User: The target is a YybH family protein from Serratia entomophila.

Target sequence: MPAIKPEECDLLMSQAFRNKNIEDILSLYEKDGVLVLDNAKTATGYCAIREAMQPYMAAEEFELTAEPVAFLSAKGDIALTRAAWSAQVRGEDGSISKVSGKSVAIVRRQPDGTWLFVLDHPNGAD

Starting minibinder: SEEEEVEREASELVERMLRYMIREHGGEELSDVPPPLRRSMQEFAALAKEVLRRRIRRRRAAQ

Folding the sequences together gives this model.
Amino acid sequence: MPAIKPEECDLLMSQAFRNKNIEDILSLYEKDGVLVLDNAKTATGYCAIREAMQPYMAAEEFELTAEPVAFLSAKGDIALTRAAWSAQVRGEDGSISKVSGKSVAIVRRQPDGTWLFVLDHPNGAD
Amino acid sequence: SEEEEVEREASELVERMLRYMIREHGGEELSDVPPPLRRSMQEFAALAKEVLRRRIRRRRAAQ
Repeated sequence: MPAIKPEECDLLMSQAFRNKNIEDILSLYEKDGVLVLDNAKTATGYCAIREAMQPYMAAEEFELTAEPVAFLSAKGDIALTRAAWSAQVRGEDGSISKVSGKSVAIVRRQPDGTWLFVLDHPNGAD
Repeated sequence: SEEEEVEREASELVERMLRYMIREHGGEELSDVPPPLRRSMQEFAALAKEVLRRRIRRRRAAQ
């Protein structure tokens, strides 16, 4: 369940979205983690991230479209990750649109050896 | 100095990611990337370096 490699944070996030499980999504962030939103806005901390995630929870068929990659620091306790994702959004007229993005993130190794998001930018590589 | 090492570690990570992103768009330099994406990459780089500096400093202070 928890991430033991930095790139697993992206895999677990995709699983949490597919399961529509907001608590699992939040559990992947450090308590003062930052989610970057469109228009350069940010959400910091669990309360703000929960609110910001509501529009994304409507997306369906969430998946990673490429294997996530990680770039570890020399000390091995901080990493940048890069992932690619897609999902489907249903419009009010019943039409289905595919949306996609290329993410960048910072993740950090916790004292128990698991990894959590410090900064998550779902469209940072678009 | 410690601050120089913090800056170097943060910059190296961000630069590796930026080069990866530039290559994804078929470019060799940041100027090869369309202006909207270039602005996003620059904004991310600045935010990421600040976040990394804080985390690297905390790690060093805890040792």

Reply: The structures and binding effects described here may be plausible, but all are computed, not measured.

User: What does the binder mutation L13R do?

Reply: Predicted binding is sharply reduced. L13, on the first helix, rests against the target's S73 and L80, and with arginine there is no reliable pose. A long, charged side chain may fit poorly beside that leucine.

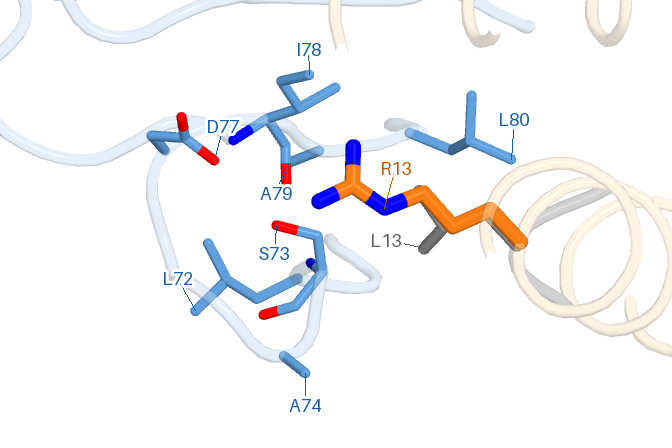
L13R near target S73 and L80, overlaid on the parent's pose, with the old side chain gray, the new one orange and target residues blue. In every panel, a dashed line is a polar contact in that particular model; only those that persist from model to model count as bonds in the text.

User: And L13A/R59L?

Reply: The pair gives a large predicted loss, leaving the binder's placement uncertain. Alanine shortens the side chain facing target L80, while leucine cannot keep the salt bridge from binder R59 to target D77. Either mutation could be responsible.

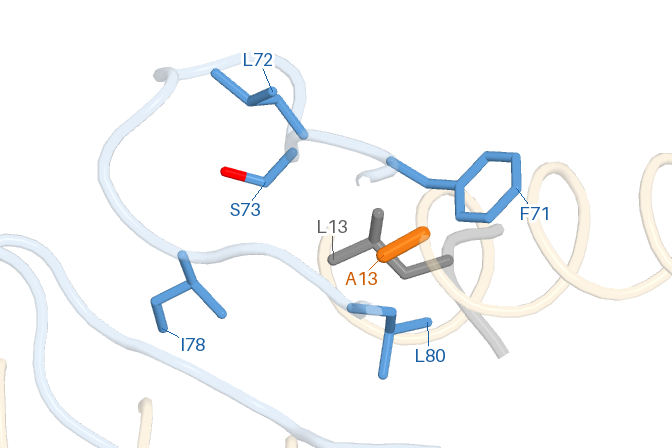
L13A beside target S73, I78 and L80.

User: What about S31P, in the binder's loop?

Reply: It is computed to be strongly unfavorable, with no dependable pose. S31 has no stable contact with the target, so contacts don't explain this. Proline might restrict the loop between the helices.

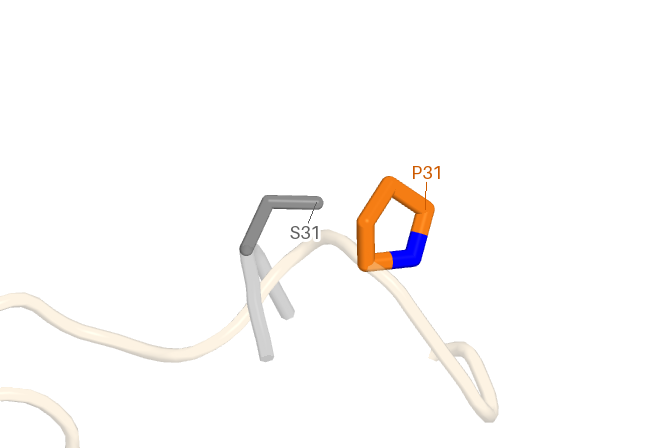
S31P overlaid on the parent's pose, with no target residue close enough to draw.

User: How does M17Q/Y20E fare?

Reply: Predicted binding is greatly reduced. M17 lies against the target's F71, L80, T81, R82 and V104, and Y20 against V69, F71 and R82. The variant has no trustworthy pose, perhaps because two polar side chains now face a largely hydrophobic strand surface.

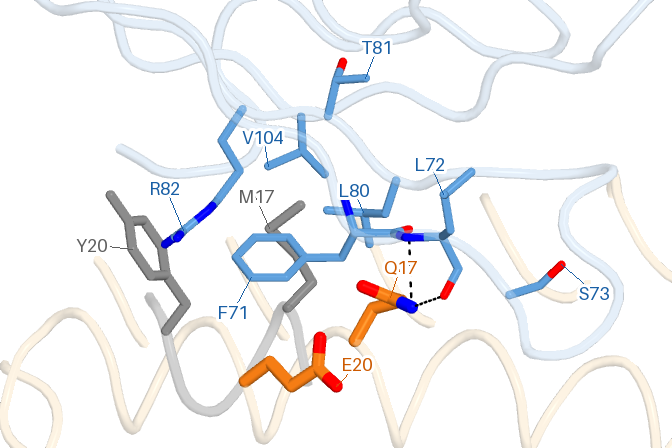
M17Q/Y20E with target F71, L80, R82 and V104.

User: The next step is M21V/F44Y.

Reply: That brings a predicted loss, and the pose becomes uncertain. In the parent, M21 touches target A125, while F44, on the second helix, sits against target V104 and H121. This step alone cannot separate the two effects.

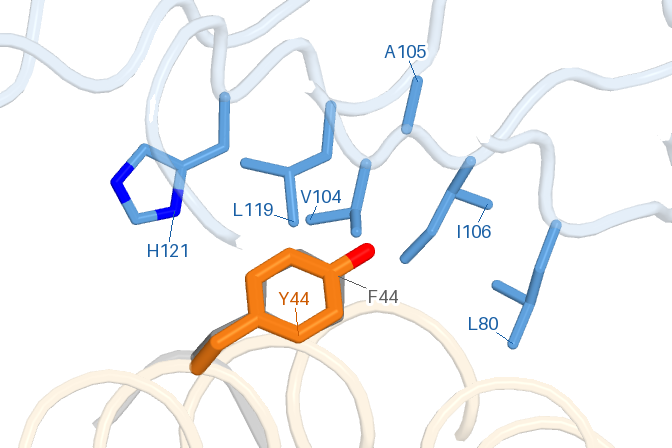
F44Y, from M21V/F44Y, near target V104, I106 and H121.

User: And F44Y by itself?

Reply: Predicted binding is again reduced, with no settled pose, so this mutation could account for the previous loss. Tyrosine adds only a hydroxyl, which may be crowded or lack a hydrogen-bond partner near target V104.

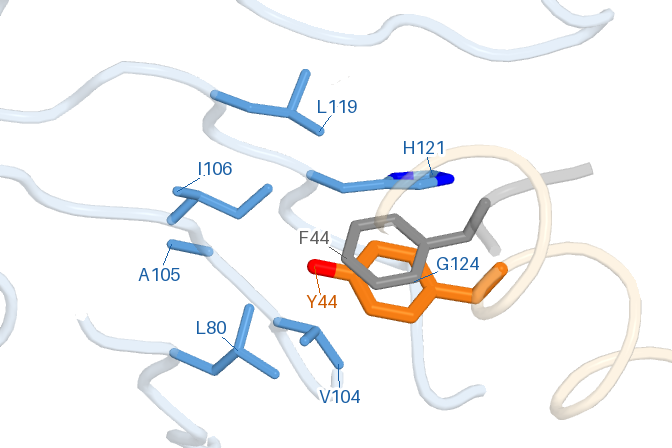
F44Y alone near target V104, L119 and H121.

User: What happens with M41Q?

Reply: The predicted loss is large, and the binder cannot be placed reliably. M41 makes no lasting contact with the target, so the interface offers no direct explanation. It may help the binder's own helices pack.

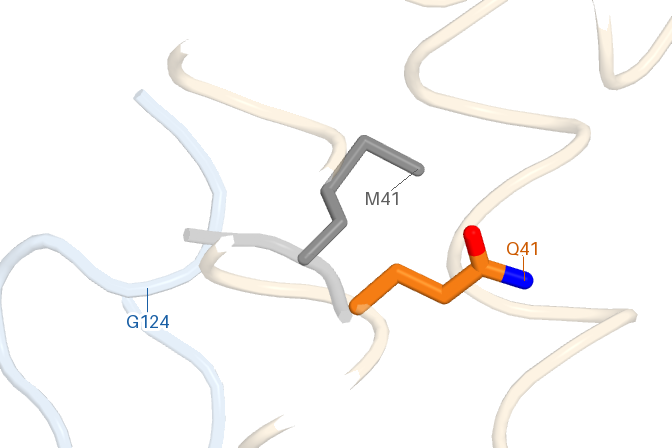
M41Q near target G124, overlaid on the parent's pose.

User: What about S40R?

Reply: Predicted binding is greatly improved. S40 has no consistent target contact, whereas arginine hydrogen-bonds to the backbone of target N123 and lies against G124. Its length and hydrogen-bond donors probably let the second helix reach this loop. The S40R variant becomes the parent.

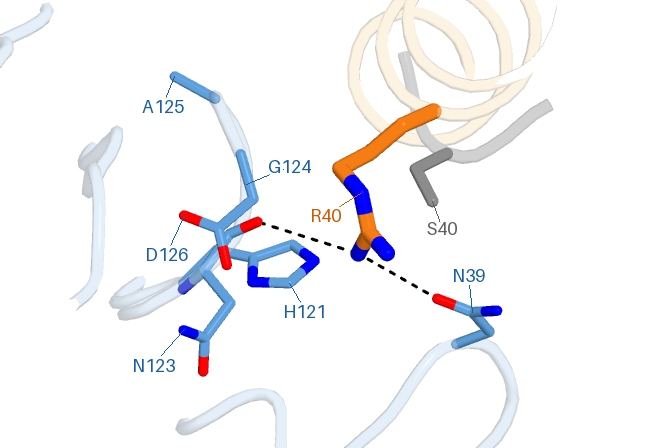
S40R beside target N123, G124 and D126.

User: How does M17I/F44P compare with that parent?

Reply: It is computed to be highly unfavorable, with no credible pose. M17 touches target L80 and V104, and F44 touches V104, L119 and H121. Isoleucine changes the shape at one site, while proline removes the ring and may disrupt the helix at the other. Their shares are unknown.

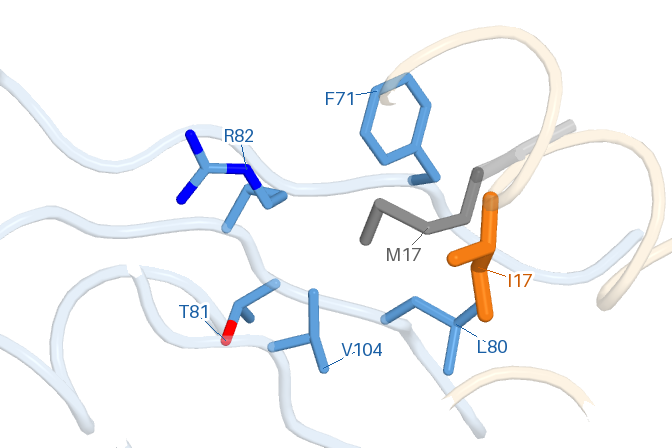
M17I, from M17I/F44P, overlaid on the parent's pose near target L80 and V104.

User: And R16Q?

Reply: This step yields a large predicted gain. R16 hydrogen-bonds to the backbone of target L72, while glutamine instead leans on target F71. A shorter, neutral side chain may settle better against that ring. Binder M21 and R40 lose their contacts with target A125 and G124, respectively, yet this variant is the new parent.

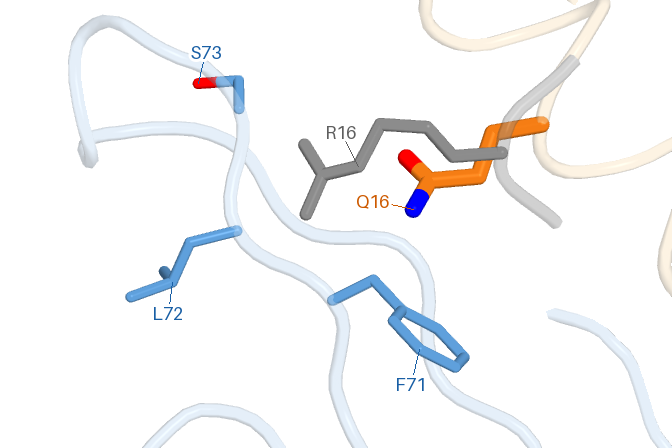
R16Q next to target F71, L72 and S73.

User: What does Y20K do?

Reply: Predicted binding is heavily reduced. Tyrosine lies against target R82, whereas lysine touches target F71. An aromatic ring can pack along arginine, so replacing it with another positive charge probably suits this spot poorly.

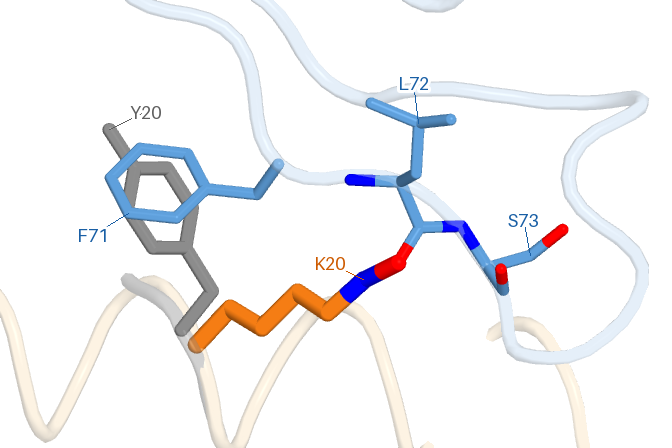
Y20K near target F71, L72 and S73, with the parent overlaid on the new pose.

User: What about L13S?

Reply: Predicted binding is essentially unchanged, and the parent stays. L13 here contacts target S73 and I78, while serine only grazes I78. Binder M17 picks up target I78 and binder M21 picks up target V104, which may compensate. Leucine therefore seems dispensable in this parent.

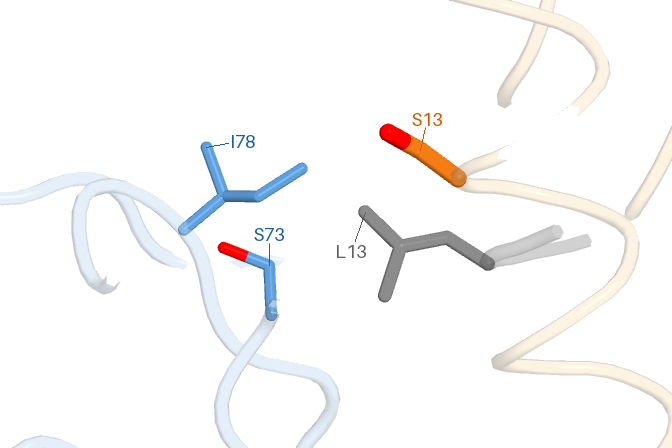
L13S beside target S73 and I78.

User: Next is M17P/L47E.

Reply: The result is a large predicted loss with an unresolved pose. M17 contacts target L80 and V104, and L47 contacts target L119. Proline could distort the first helix, and glutamate brings charge to a hydrophobic contact, but neither is tested alone.

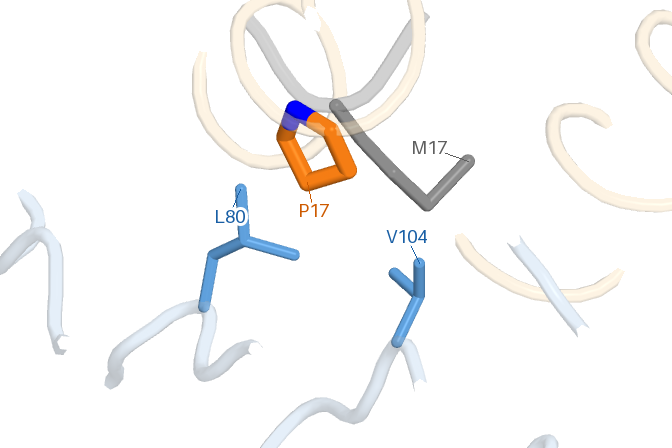
M17P, from M17P/L47E, overlaid on the parent's pose near target L80 and V104.

User: How about E9I/V51S?

Reply: Together they are computed to be very unfavorable, and no pose is convincing. E9 touches target K75 but sits near the like-charged D77, while V51 packs against target V118. Any relief from repulsion may be outweighed by losing these contacts.

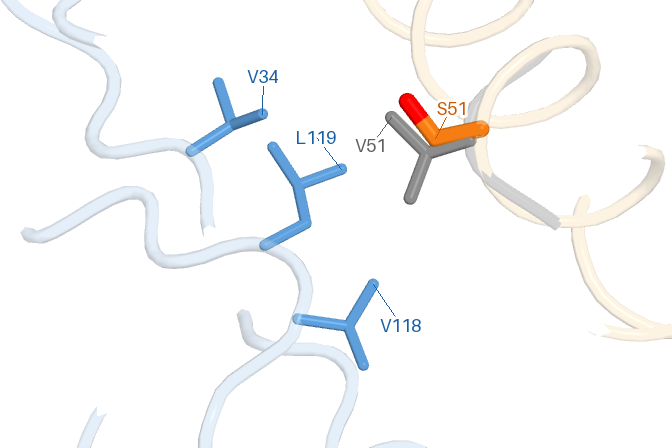
V51S, from E9I/V51S, overlaid on the parent's pose near target V34, V118 and L119.

User: And H25L?

Reply: Predicted binding is steeply reduced, and the pose is in doubt. H25 rests on target D126 and hydrogen-bonds to its backbone. Leucine's side chain cannot make such a bond and probably suits this polar end of the target poorly.

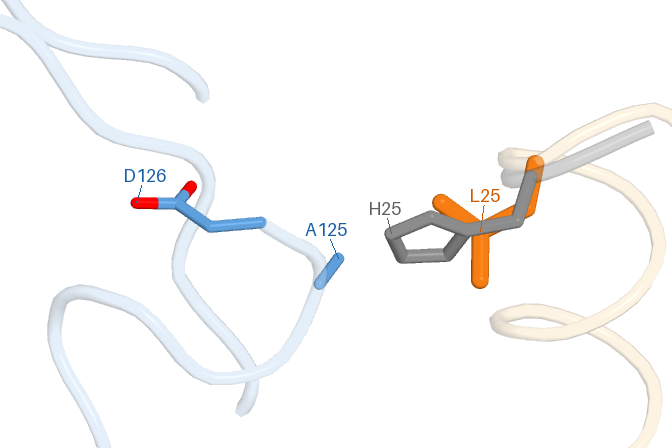
H25L near target A125 and D126, overlaid on the parent's pose.

User: What about M21V/H25R?

Reply: That pair gives a predicted loss. M21 only brushes target V104 and G124, while valine contacts A125. Arginine extends H25's backbone bonding from target D126 to A125 as well, but approaches the positive K102. Binder R40 gains contact with target D126, while binder R55 loses its hydrogen bond to the backbone of target D32. Repulsion or that lost bond may outweigh the additions.

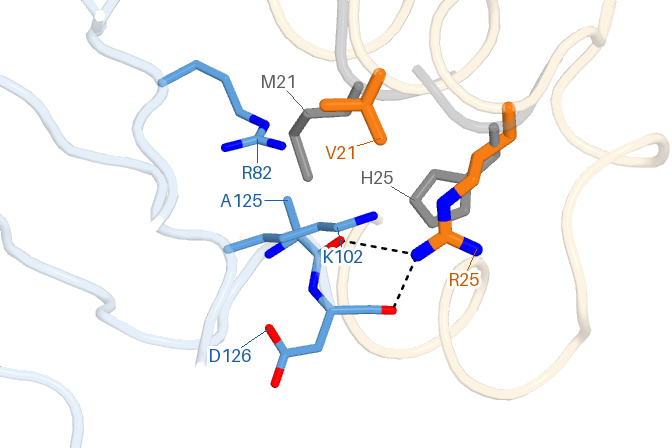
M21V/H25R near target K102, A125 and D126, with the parent overlaid on the new pose.

User: What does R55Y do?

Reply: It is computed to be strongly unfavorable. R55 forms salt bridges with target E30 and D32 and hydrogen-bonds to the D32 backbone, despite the nearby positive R108. Tyrosine keeps only the packing against target R108 and V118, so polar bonds lost without replacement are a likely cause. Binder L13 and M17 gain contacts, but F44 and V51 lose some, and R58 loses its salt bridge to target D32.

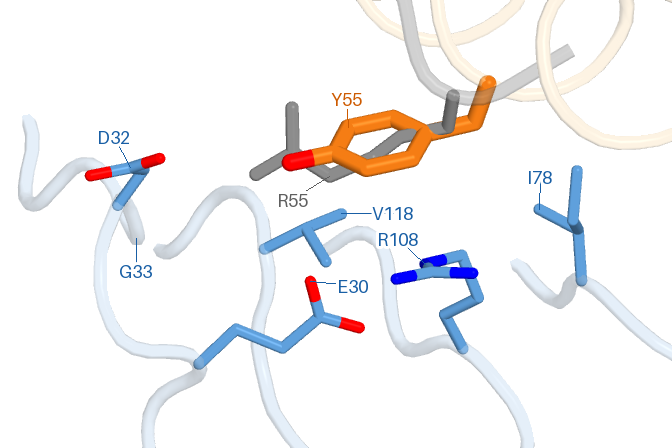
R55Y among target E30, D32, R108 and V118.

User: And F44Q?

Reply: The predicted loss is large. F44 contacts target V36, V104, L119 and H121, whereas glutamine hydrogen-bonds to H121 and touches G124. Even with new contacts from binder L13, M21 and V51, that bond apparently cannot replace the ring's hydrophobic packing.

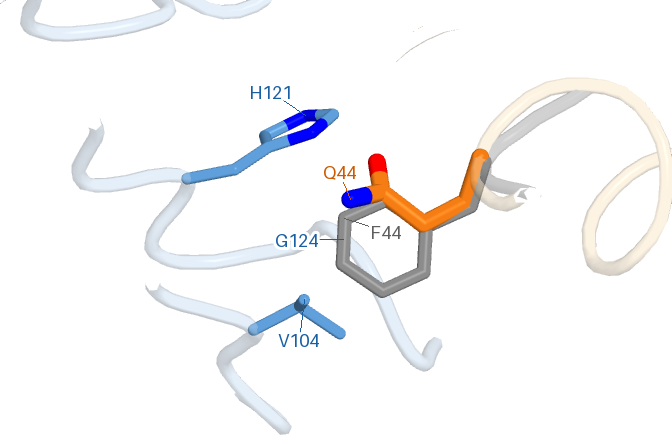
F44Q near target V104, H121 and G124, with the parent overlaid on the new pose.

User: How does M17F/R55H fare?

Reply: Predicted binding is improved, and this variant becomes the parent. M17 touches target L80 and V104, while phenylalanine also covers F71, T81 and R82. Histidine gives up R55's salt bridges to target E30 and D32, but hydrogen-bonds to D77 and R108 and packs against I78.

The pose shifts: binder L13, Y20 and M21 gain target F71, V69 and R82, respectively, while binder F44 leaves target L119 and H121, and binder V51 leaves target V118. Broader packing and less repulsion from target R108 could both help, but neither mutation can be credited alone.

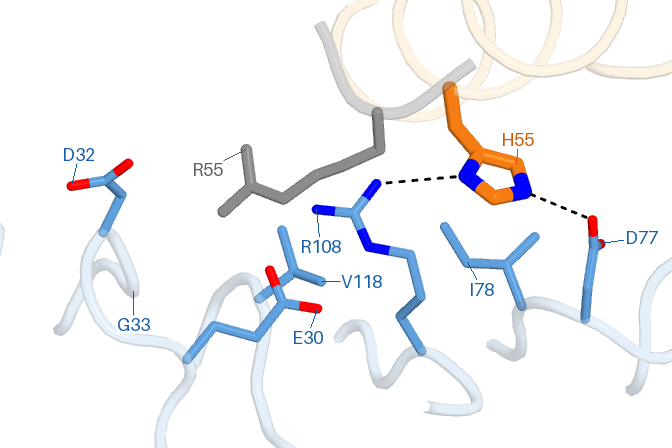
R55H, from M17F/R55H, among target D32, D77, I78 and R108.

User: Which design is best overall?

Reply: The one carrying R16Q/M17F/S40R/R55H. Its predicted binding is greatly improved over the start, and its interface is modelled with confidence.

Final sequence: SEEEEVEREASELVEQFLRYMIREHGGEELSDVPPPLRRRMQEFAALAKEVLRRHIRRRRAAQ

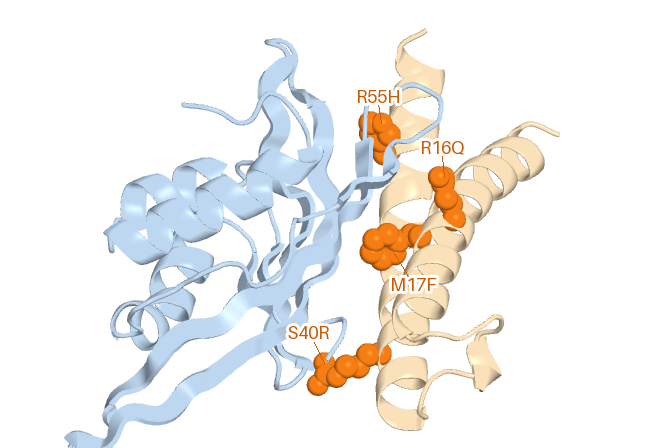
The final complex, with the target pale blue, the binder pale orange and side chains that differ from the start as orange spheres.

User: What does this target want from a binder?

Reply: The predictions favor hydrophobic coverage of its strands, centered on binder F17 against target F71, L80 and V104. Binder Y20 adds a ring over target V69 and F71, binder F44 meets target V104 and I106, and binder V51 also meets I106. Position 13 can accept serine, at least in one parent.

Around that core, they favor neutral glutamine at binder position 16, arginine at 40 reaching the target's N123 backbone, and hydrogen bonding at 55, with histidine alongside F17. Binder E24 and R59 retain salt bridges to target R82 and D77, respectively.

They disfavor arginine at binder position 13, lysine at 20, leucine at 25, tyrosine or glutamine at 44, and tyrosine at 55. Every proline-containing variant also gives a predicted loss, and S31P and M41Q suggest caution even where the binder makes no stable contact with the target.